Researcher: The surface this nanobody covers on the molybdopterin synthase catalytic subunit takes in two helices, a strand and nearby loops, mixing hydrophobic and charged side chains.

The target sequence is MALEDVIKKIKSNPEYTKCGMVLYHNGIVRETSRAGDSVKSLKVHVDWPGVENLIEMQKQREGIVDIVLEIYDEKILTPGEDVMVLAVAGDIRPNVKLVLSDTLEAIKTEFTSKEEVLQD

The starting nanobody is QVQLAETGGGLVQPGGARTLSCAASESGGIYLDMGWYRQAPGKPRELVAEIDLDGSTKYGDSLKGRFTISRDNAANTVNLQMNNLAPEDTALYYCNAAGLRGSIIRTYWGQGTQVTVSS

In silico complex, binder last:
Amino acid sequence: MALEDVIKKIKSNPEYTKCGMVLYHNGIVRETSRAGDSVKSLKVHVDWPGVENLIEMQKQREGIVDIVLEIYDEKILTPGEDVMVLAVAGDIRPNVKLVLSDTLEAIKTEFTSKEEVLQD
Amino acid sequence: QVQLAETGGGLVQPGGARTLSCAASESGGIYLDMGWYRQAPGKPRELVAEIDLDGSTKYGDSLKGRFTISRDNAANTVNLQMNNLAPEDTALYYCNAAGLRGSIIRTYWGQGTQVTVSS
């Protein structure tokens, strides 16, 4: 399970005790698209060099201890299946929330694309 | 690019035993969880067994007691010992592994190896 893997990785960090918070984003295939259509499947394409560089840059931000990403690229996913987990671990809530929001937005808008197949 | 190579499938008699093996192509890679799933025709893919880096295991509910998973971390291999096989164990068995590189975990899947238990 993507979430369990990410949790294990975060907790294995030798600096975990510097964390006051870990935020997890778990992207899941919805049964409906944003436009309200029924979804049959979803496939995600990832710019891996871009994502790797993004995460390393975001890990340098104030109060950040670790960032971990698991994302299922190039696989046909159906409603209810996990698409991704992004975790940001750090010292305090304001720092962690900001970095999670920025990192997630960049992943979704700059470094991934998706193919949605709709049902009739 | 990591590739997973499954071996050990084939035809087996009811009550028989079989060992599946899976090796990850990248020597020196770090794999958190490694495991086996299976899919019979017309059924969803289901967990058979998983083993993490420290040796902790998890088994599918329907398989309790008959299957044993093990791993060799130096060789990046995972093995599934299957005992007392029955026709309902007929399926395509897939290896998977959660590979870690820096801050990124990617799940890799093998192409599958068929196990067929004659009725």

Numbering is sequential along each chain, with no antibody scheme. How do the two meet?

Modeller: All structures and effects on binding here come from prediction, not laboratory measurement. The binder's CDR3 runs along the target strand, with S103 and I105 making backbone hydrogen bonds to target L69. Binder I104 rests against target W48, E52 and I55.

Researcher: What does D33N/A98Y/I105R do to the binder?

Modeller: It is predicted to destabilize the complex greatly, leaving no reliable pose. In CDR1, D33 loses the charge that pairs with target K8. In CDR3, a bulky tyrosine replaces a small alanine, and arginine replaces the isoleucine lying on target D5, V6, V68 and E70. Crowding is plausible, but no single mutation can be blamed.

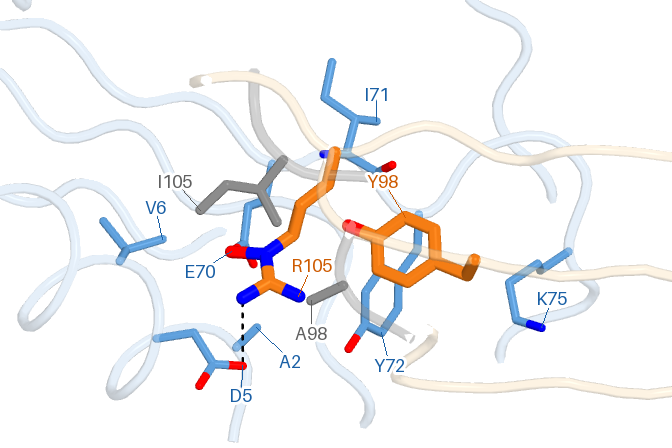
I105R and A98Y are shown near target D5, V6, E70 and Y72, with old side chains gray, new ones orange and target residues blue. In every panel, a dashed line is a polar contact in that particular model; only those that persist from model to model count as bonds in the text.

Researcher: What about A98I/S103N?

Modeller: That variant is computed to be unfavorable. N103 keeps serine's hydrogen bonds and adds one to target D66, while I98, like alanine, only grazes target D5. Binder D52 loses its salt bridge to target K8, but the contacts offer no clear explanation.

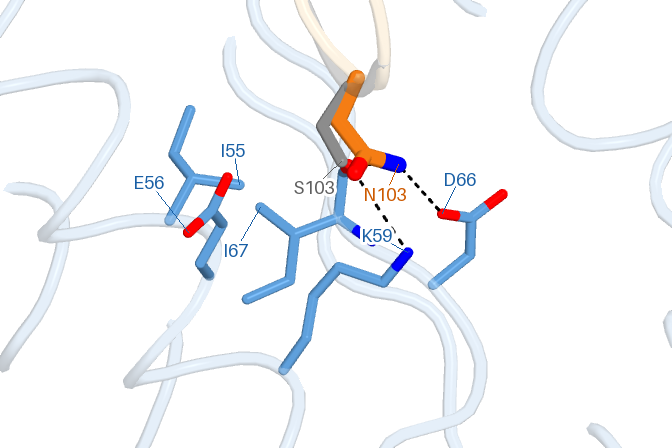
S103N is shown with target I55, K59, D66 and I67.

Researcher: And A98I/S103N/T107N?

Modeller: This is predicted to stabilize the complex and becomes the best design so far. T107N alone separates it from the previous variant, so it makes the difference in this background. Threonine's hydrogen bond to target E70 gives way to one from asparagine to the target D73 backbone. The pose shifts: I98 meets target Y72, I105 adds a backbone bond to target I71, and framework W109 also bonds to the D73 backbone. I infer a more complete pairing along the strand.

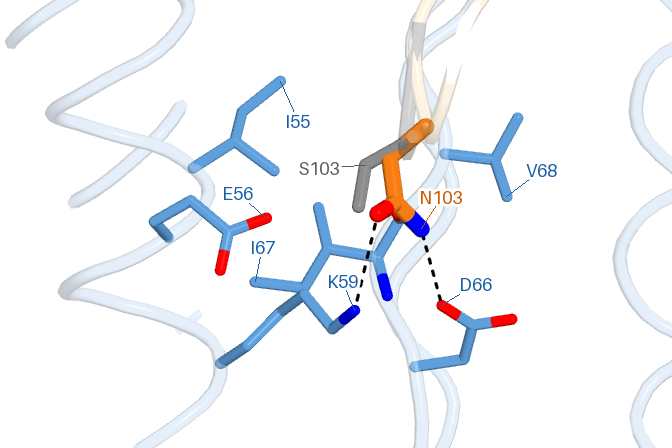
S103N is shown beside target K59, D66, I67 and V68.

Researcher: On that design, how does L32E/N103D/I105F fare?

Modeller: It is computed to be strongly unfavorable, with no dependable pose. E32 puts a negative charge where CDR1 leucine touches target D5, and D103 puts another where asparagine bonds to target D66. Repulsion could explain it, as could the bulk of F105.

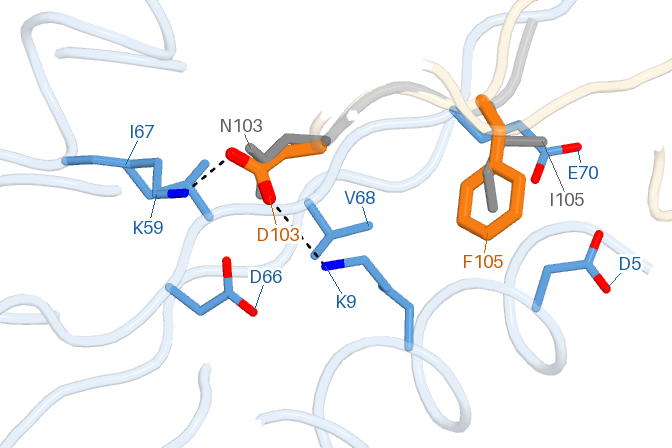
I105F and N103D are shown with target D5, K59, D66 and E70.

Researcher: What happens with S56N/G99L?

Modeller: The pair is predicted to destabilize the complex. Neither CDR2 position 56 nor CDR3 position 99 touches the target consistently, before or after. Yet the pose moves, and the bonds from I105 to target I71 and from N107 to target D73 disappear, suggesting an indirect effect.

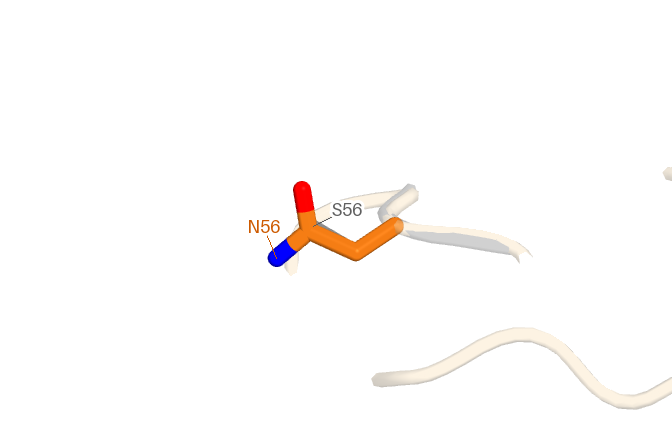
S56N is shown with the old binder laid onto the new pose and no target residue close enough to draw.

Researcher: And L32N/N103S/N107T?

Modeller: The computed effect is unfavorable. N32 trades packing on target D5 for a hydrogen bond, but S103 gives up the bond to target D66, and T107 only brushes the loop where asparagine bonds to target D73. Those losses may outweigh the gain.

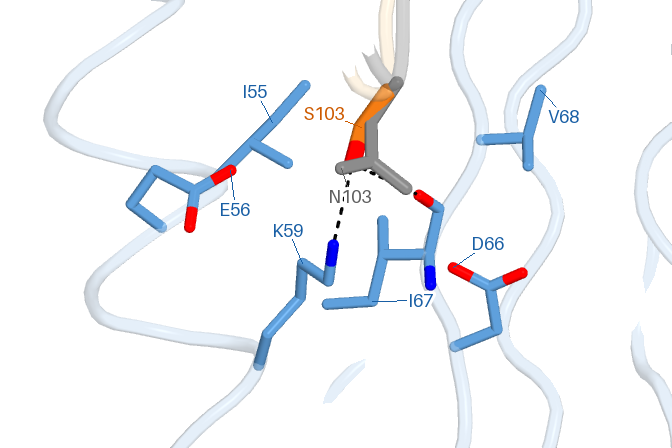
N103S is shown with target K59, D66 and I67.

Researcher: What about N103R/N107E?

Modeller: A large destabilization of the complex is predicted. Both form salt bridges, R103 with target D66 and E107 with target K75. However, R103 also sits near the positive target K9 and K59, and the pose shifts, losing the hydrogen bonds to the target backbone at I67, I71 and D73. The new charge pairs seem a poor exchange for those.

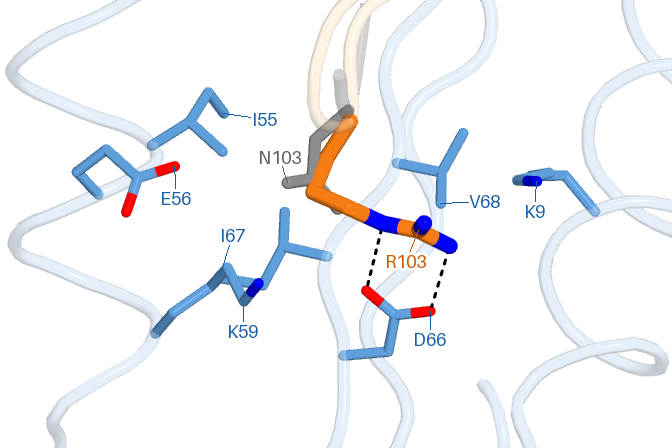
N103R is shown among target K9, K59, D66 and V68.

Researcher: How does S56N/I98A compare?

Modeller: It is computed to be unfavorable. Position 56 still makes no lasting contact, and A98 loses isoleucine's packing on target Y72. The bonds from I105 to target I71 and from N107 to target D73 vanish again. Isoleucine may brace that region, though S56N is present both times.

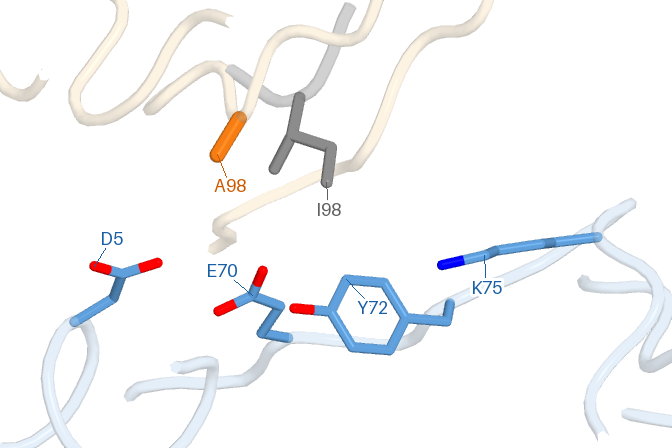
I98A is shown near target D5, E70 and Y72.

Researcher: And I98A/I105L?

Modeller: This is predicted to destabilize the complex severely, and no trustworthy pose emerges. Alanine shortens the side chain that reaches target Y72. Leucine stays hydrophobic but lacks isoleucine's branch next to the backbone, which favors strand geometry, so pairing with target L69 and I71 may suffer.

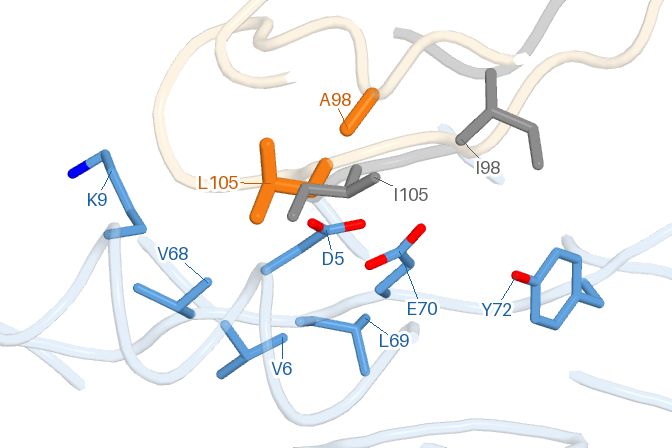
I105L and I98A are shown with target D5, L69, E70 and Y72.

Researcher: What does R101G/G102D do?

Modeller: It is computed to be favorable and is carried forward. R101 has no stable contact to lose, and G101 and D102 only skim target K9, as G102 does beforehand. N103 gains packing on target I55, while L100 leaves K9. A more negative CDR3 may suit the nearby lysine, or the loop may turn more easily; the contacts do not settle it.

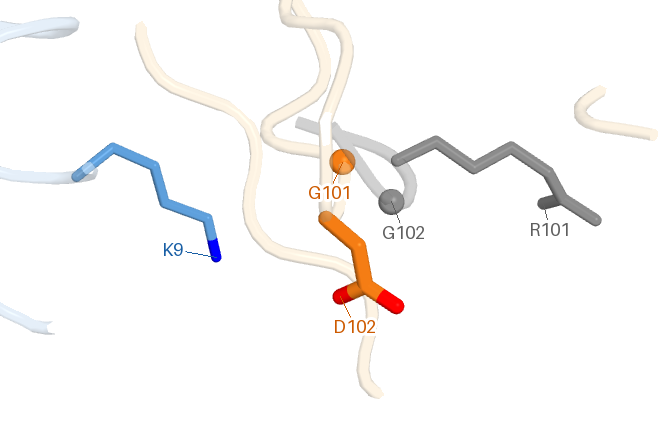
G102D and R101G are shown beside target K9.

Researcher: From there, what about D52S/G99A?

Modeller: The variant is predicted to stabilize the complex, making it the best design so far. Neither position holds a steady target contact before or after, so contacts cannot explain the gain. Alanine might stiffen CDR3, but its effect cannot be separated from removing the CDR2 charge.

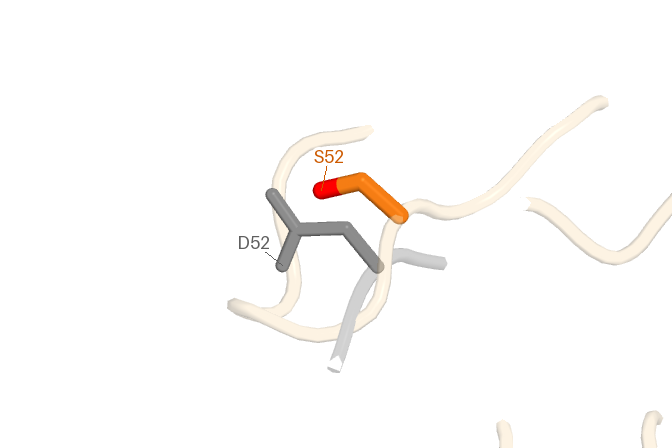
D52S is shown with no target residue near enough to draw.

Researcher: And G29V/L100I?

Modeller: It is computed to be about neutral, so it is not kept. V29 in CDR1, like glycine, has no regular contact. I100 gains packing on target K9, perhaps offset by losses elsewhere, including the salt bridge from binder K58 to target E81.

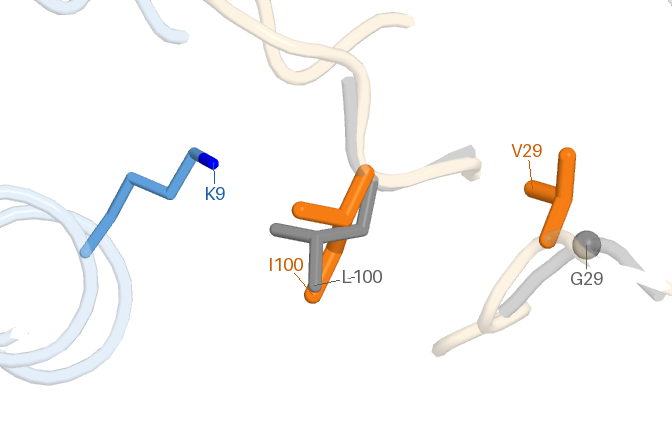
L100I and G29V are shown with target K9.

Researcher: What about G29V/L53I?

Modeller: Predicted stability is essentially unchanged, and the best design so far stays. Neither position engages the target steadily with either side chain. Salt bridges from binder E50 to target K75 and binder K58 to target E81 drop out, suggesting they contribute little.

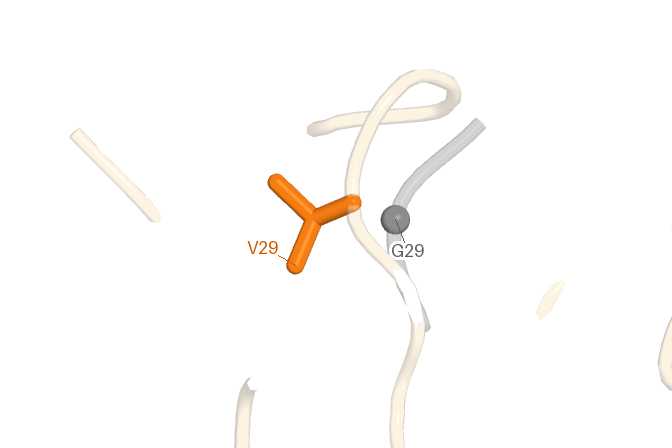
G29V is shown with no target residue within drawing range.

Researcher: How does D102A/I105K/R106K fare?

Modeller: It is computed to be highly unfavorable, without a credible pose. A102 removes a charge near target K9, K105 puts a flexible, charged chain in the strand pairing, and K106 lacks the flat guanidinium group that may help arginine lie on target W48. Any of these could contribute.

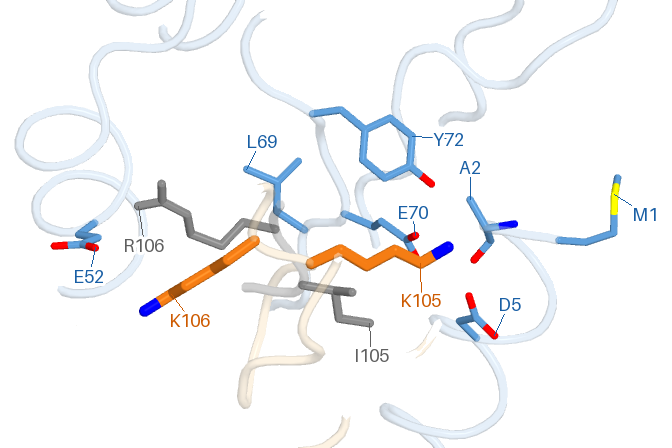
I105K and R106K are shown near target D5, E52 and E70, with the variant laid onto the earlier design's pose.

Researcher: And I98M/G101E/I105F?

Modeller: The prediction is a sharp destabilization of the complex. M98 still touches target Y72 and adds E70, while E101 loses glycine's faint contact with target K9. F105 keeps its backbone bonds and adds target V6, K9 and V68, though N103 loses target I55. The contacts hardly explain so large a drop; strain from the ring or from replacing glycine is possible.

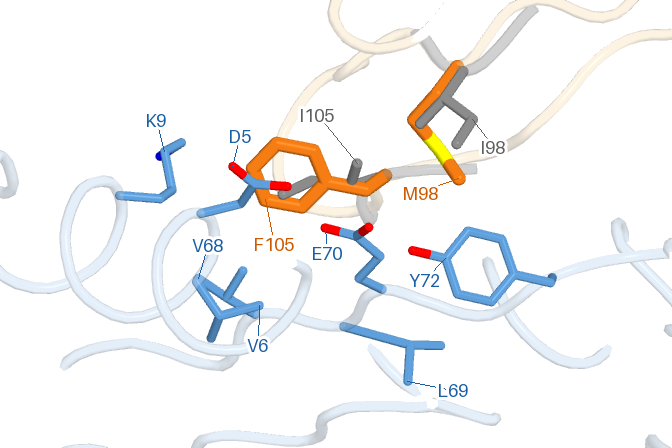
I105F and I98M are shown with target V6, K9, V68, E70 and Y72.

Researcher: What happens with K58S/D102N/R106L?

Modeller: This is computed to be very unfavorable, and its pose is uncertain. S58 cannot form the salt bridge to target E81, N102 removes a charge near target K9, and L106 replaces the arginine on target W48. Since the bridge is lost harmlessly in other variants, I suspect the CDR3 changes.

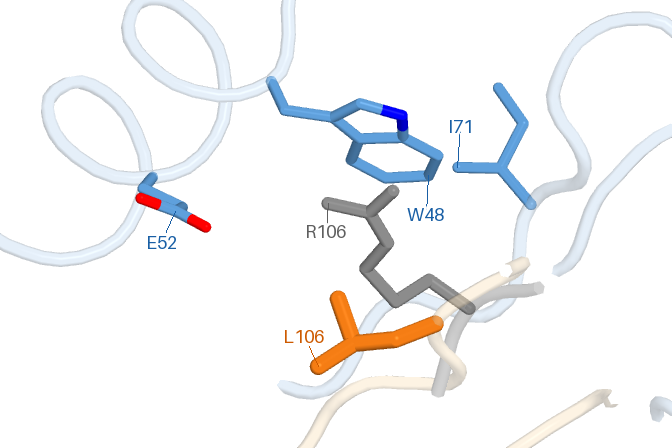
R106L is shown near target W48, E52 and I71, with the variant laid onto the earlier design's pose.

Researcher: And I105Y/R106F?

Modeller: It is predicted to destabilize the complex heavily, with no convincing pose. Two rings replace the isoleucine against target D5 and E70 and the arginine against target W48. They may be too bulky to let the backbones pair.

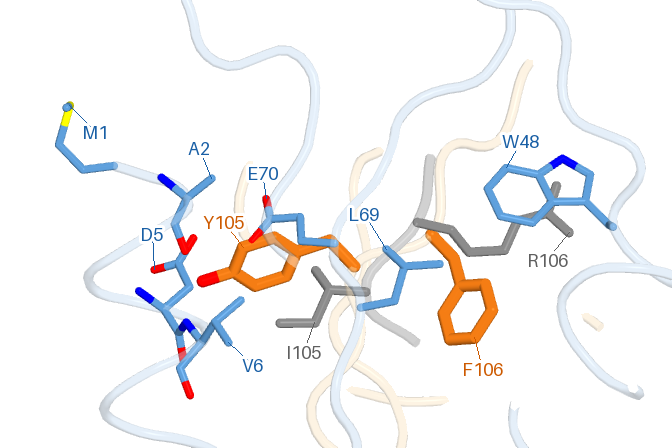
I105Y and R106F are shown near target D5, W48 and E70, with the variant laid onto the earlier design's pose.

Researcher: Which design is best overall?

Modeller: The one carrying D52S/A98I/G99A/R101G/G102D/S103N/T107N. It is computed to be far more favorable than the start, with a confidently modelled interface.

Its sequence is QVQLAETGGGLVQPGGARTLSCAASESGGIYLDMGWYRQAPGKPRELVAEISLDGSTKYGDSLKGRFTISRDNAANTVNLQMNNLAPEDTALYYCNAIALGDNIIRNYWGQGTQVTVSS

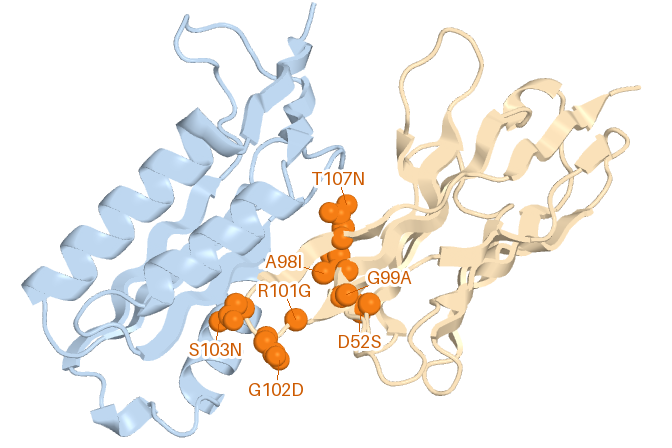
The whole final complex is shown, target pale blue and binder pale orange, with side chains that differ from the start as orange spheres.

Researcher: What does this target want from a binder?

Modeller: The predictions favor a CDR3 whose backbone pairs with target L69 and I71. Around that pairing, they favor a neutral amide at binder 103 for target K59 and D66, hydrophobic I104 on the target helix, I98 against target Y72, and N107 and W109 bonding to the target D73 backbone. They also favor keeping branched I105 and arginine 106 on target W48: every variant replacing either fares far worse, although always alongside other mutations. Small residues at 99 and 101, aspartate at 102 and serine at 52 are favored as pairs of changes, for less clear reasons. Avoid charge at 103, bulk or charge at 105, and extra salt bridges that come at the cost of backbone hydrogen bonds.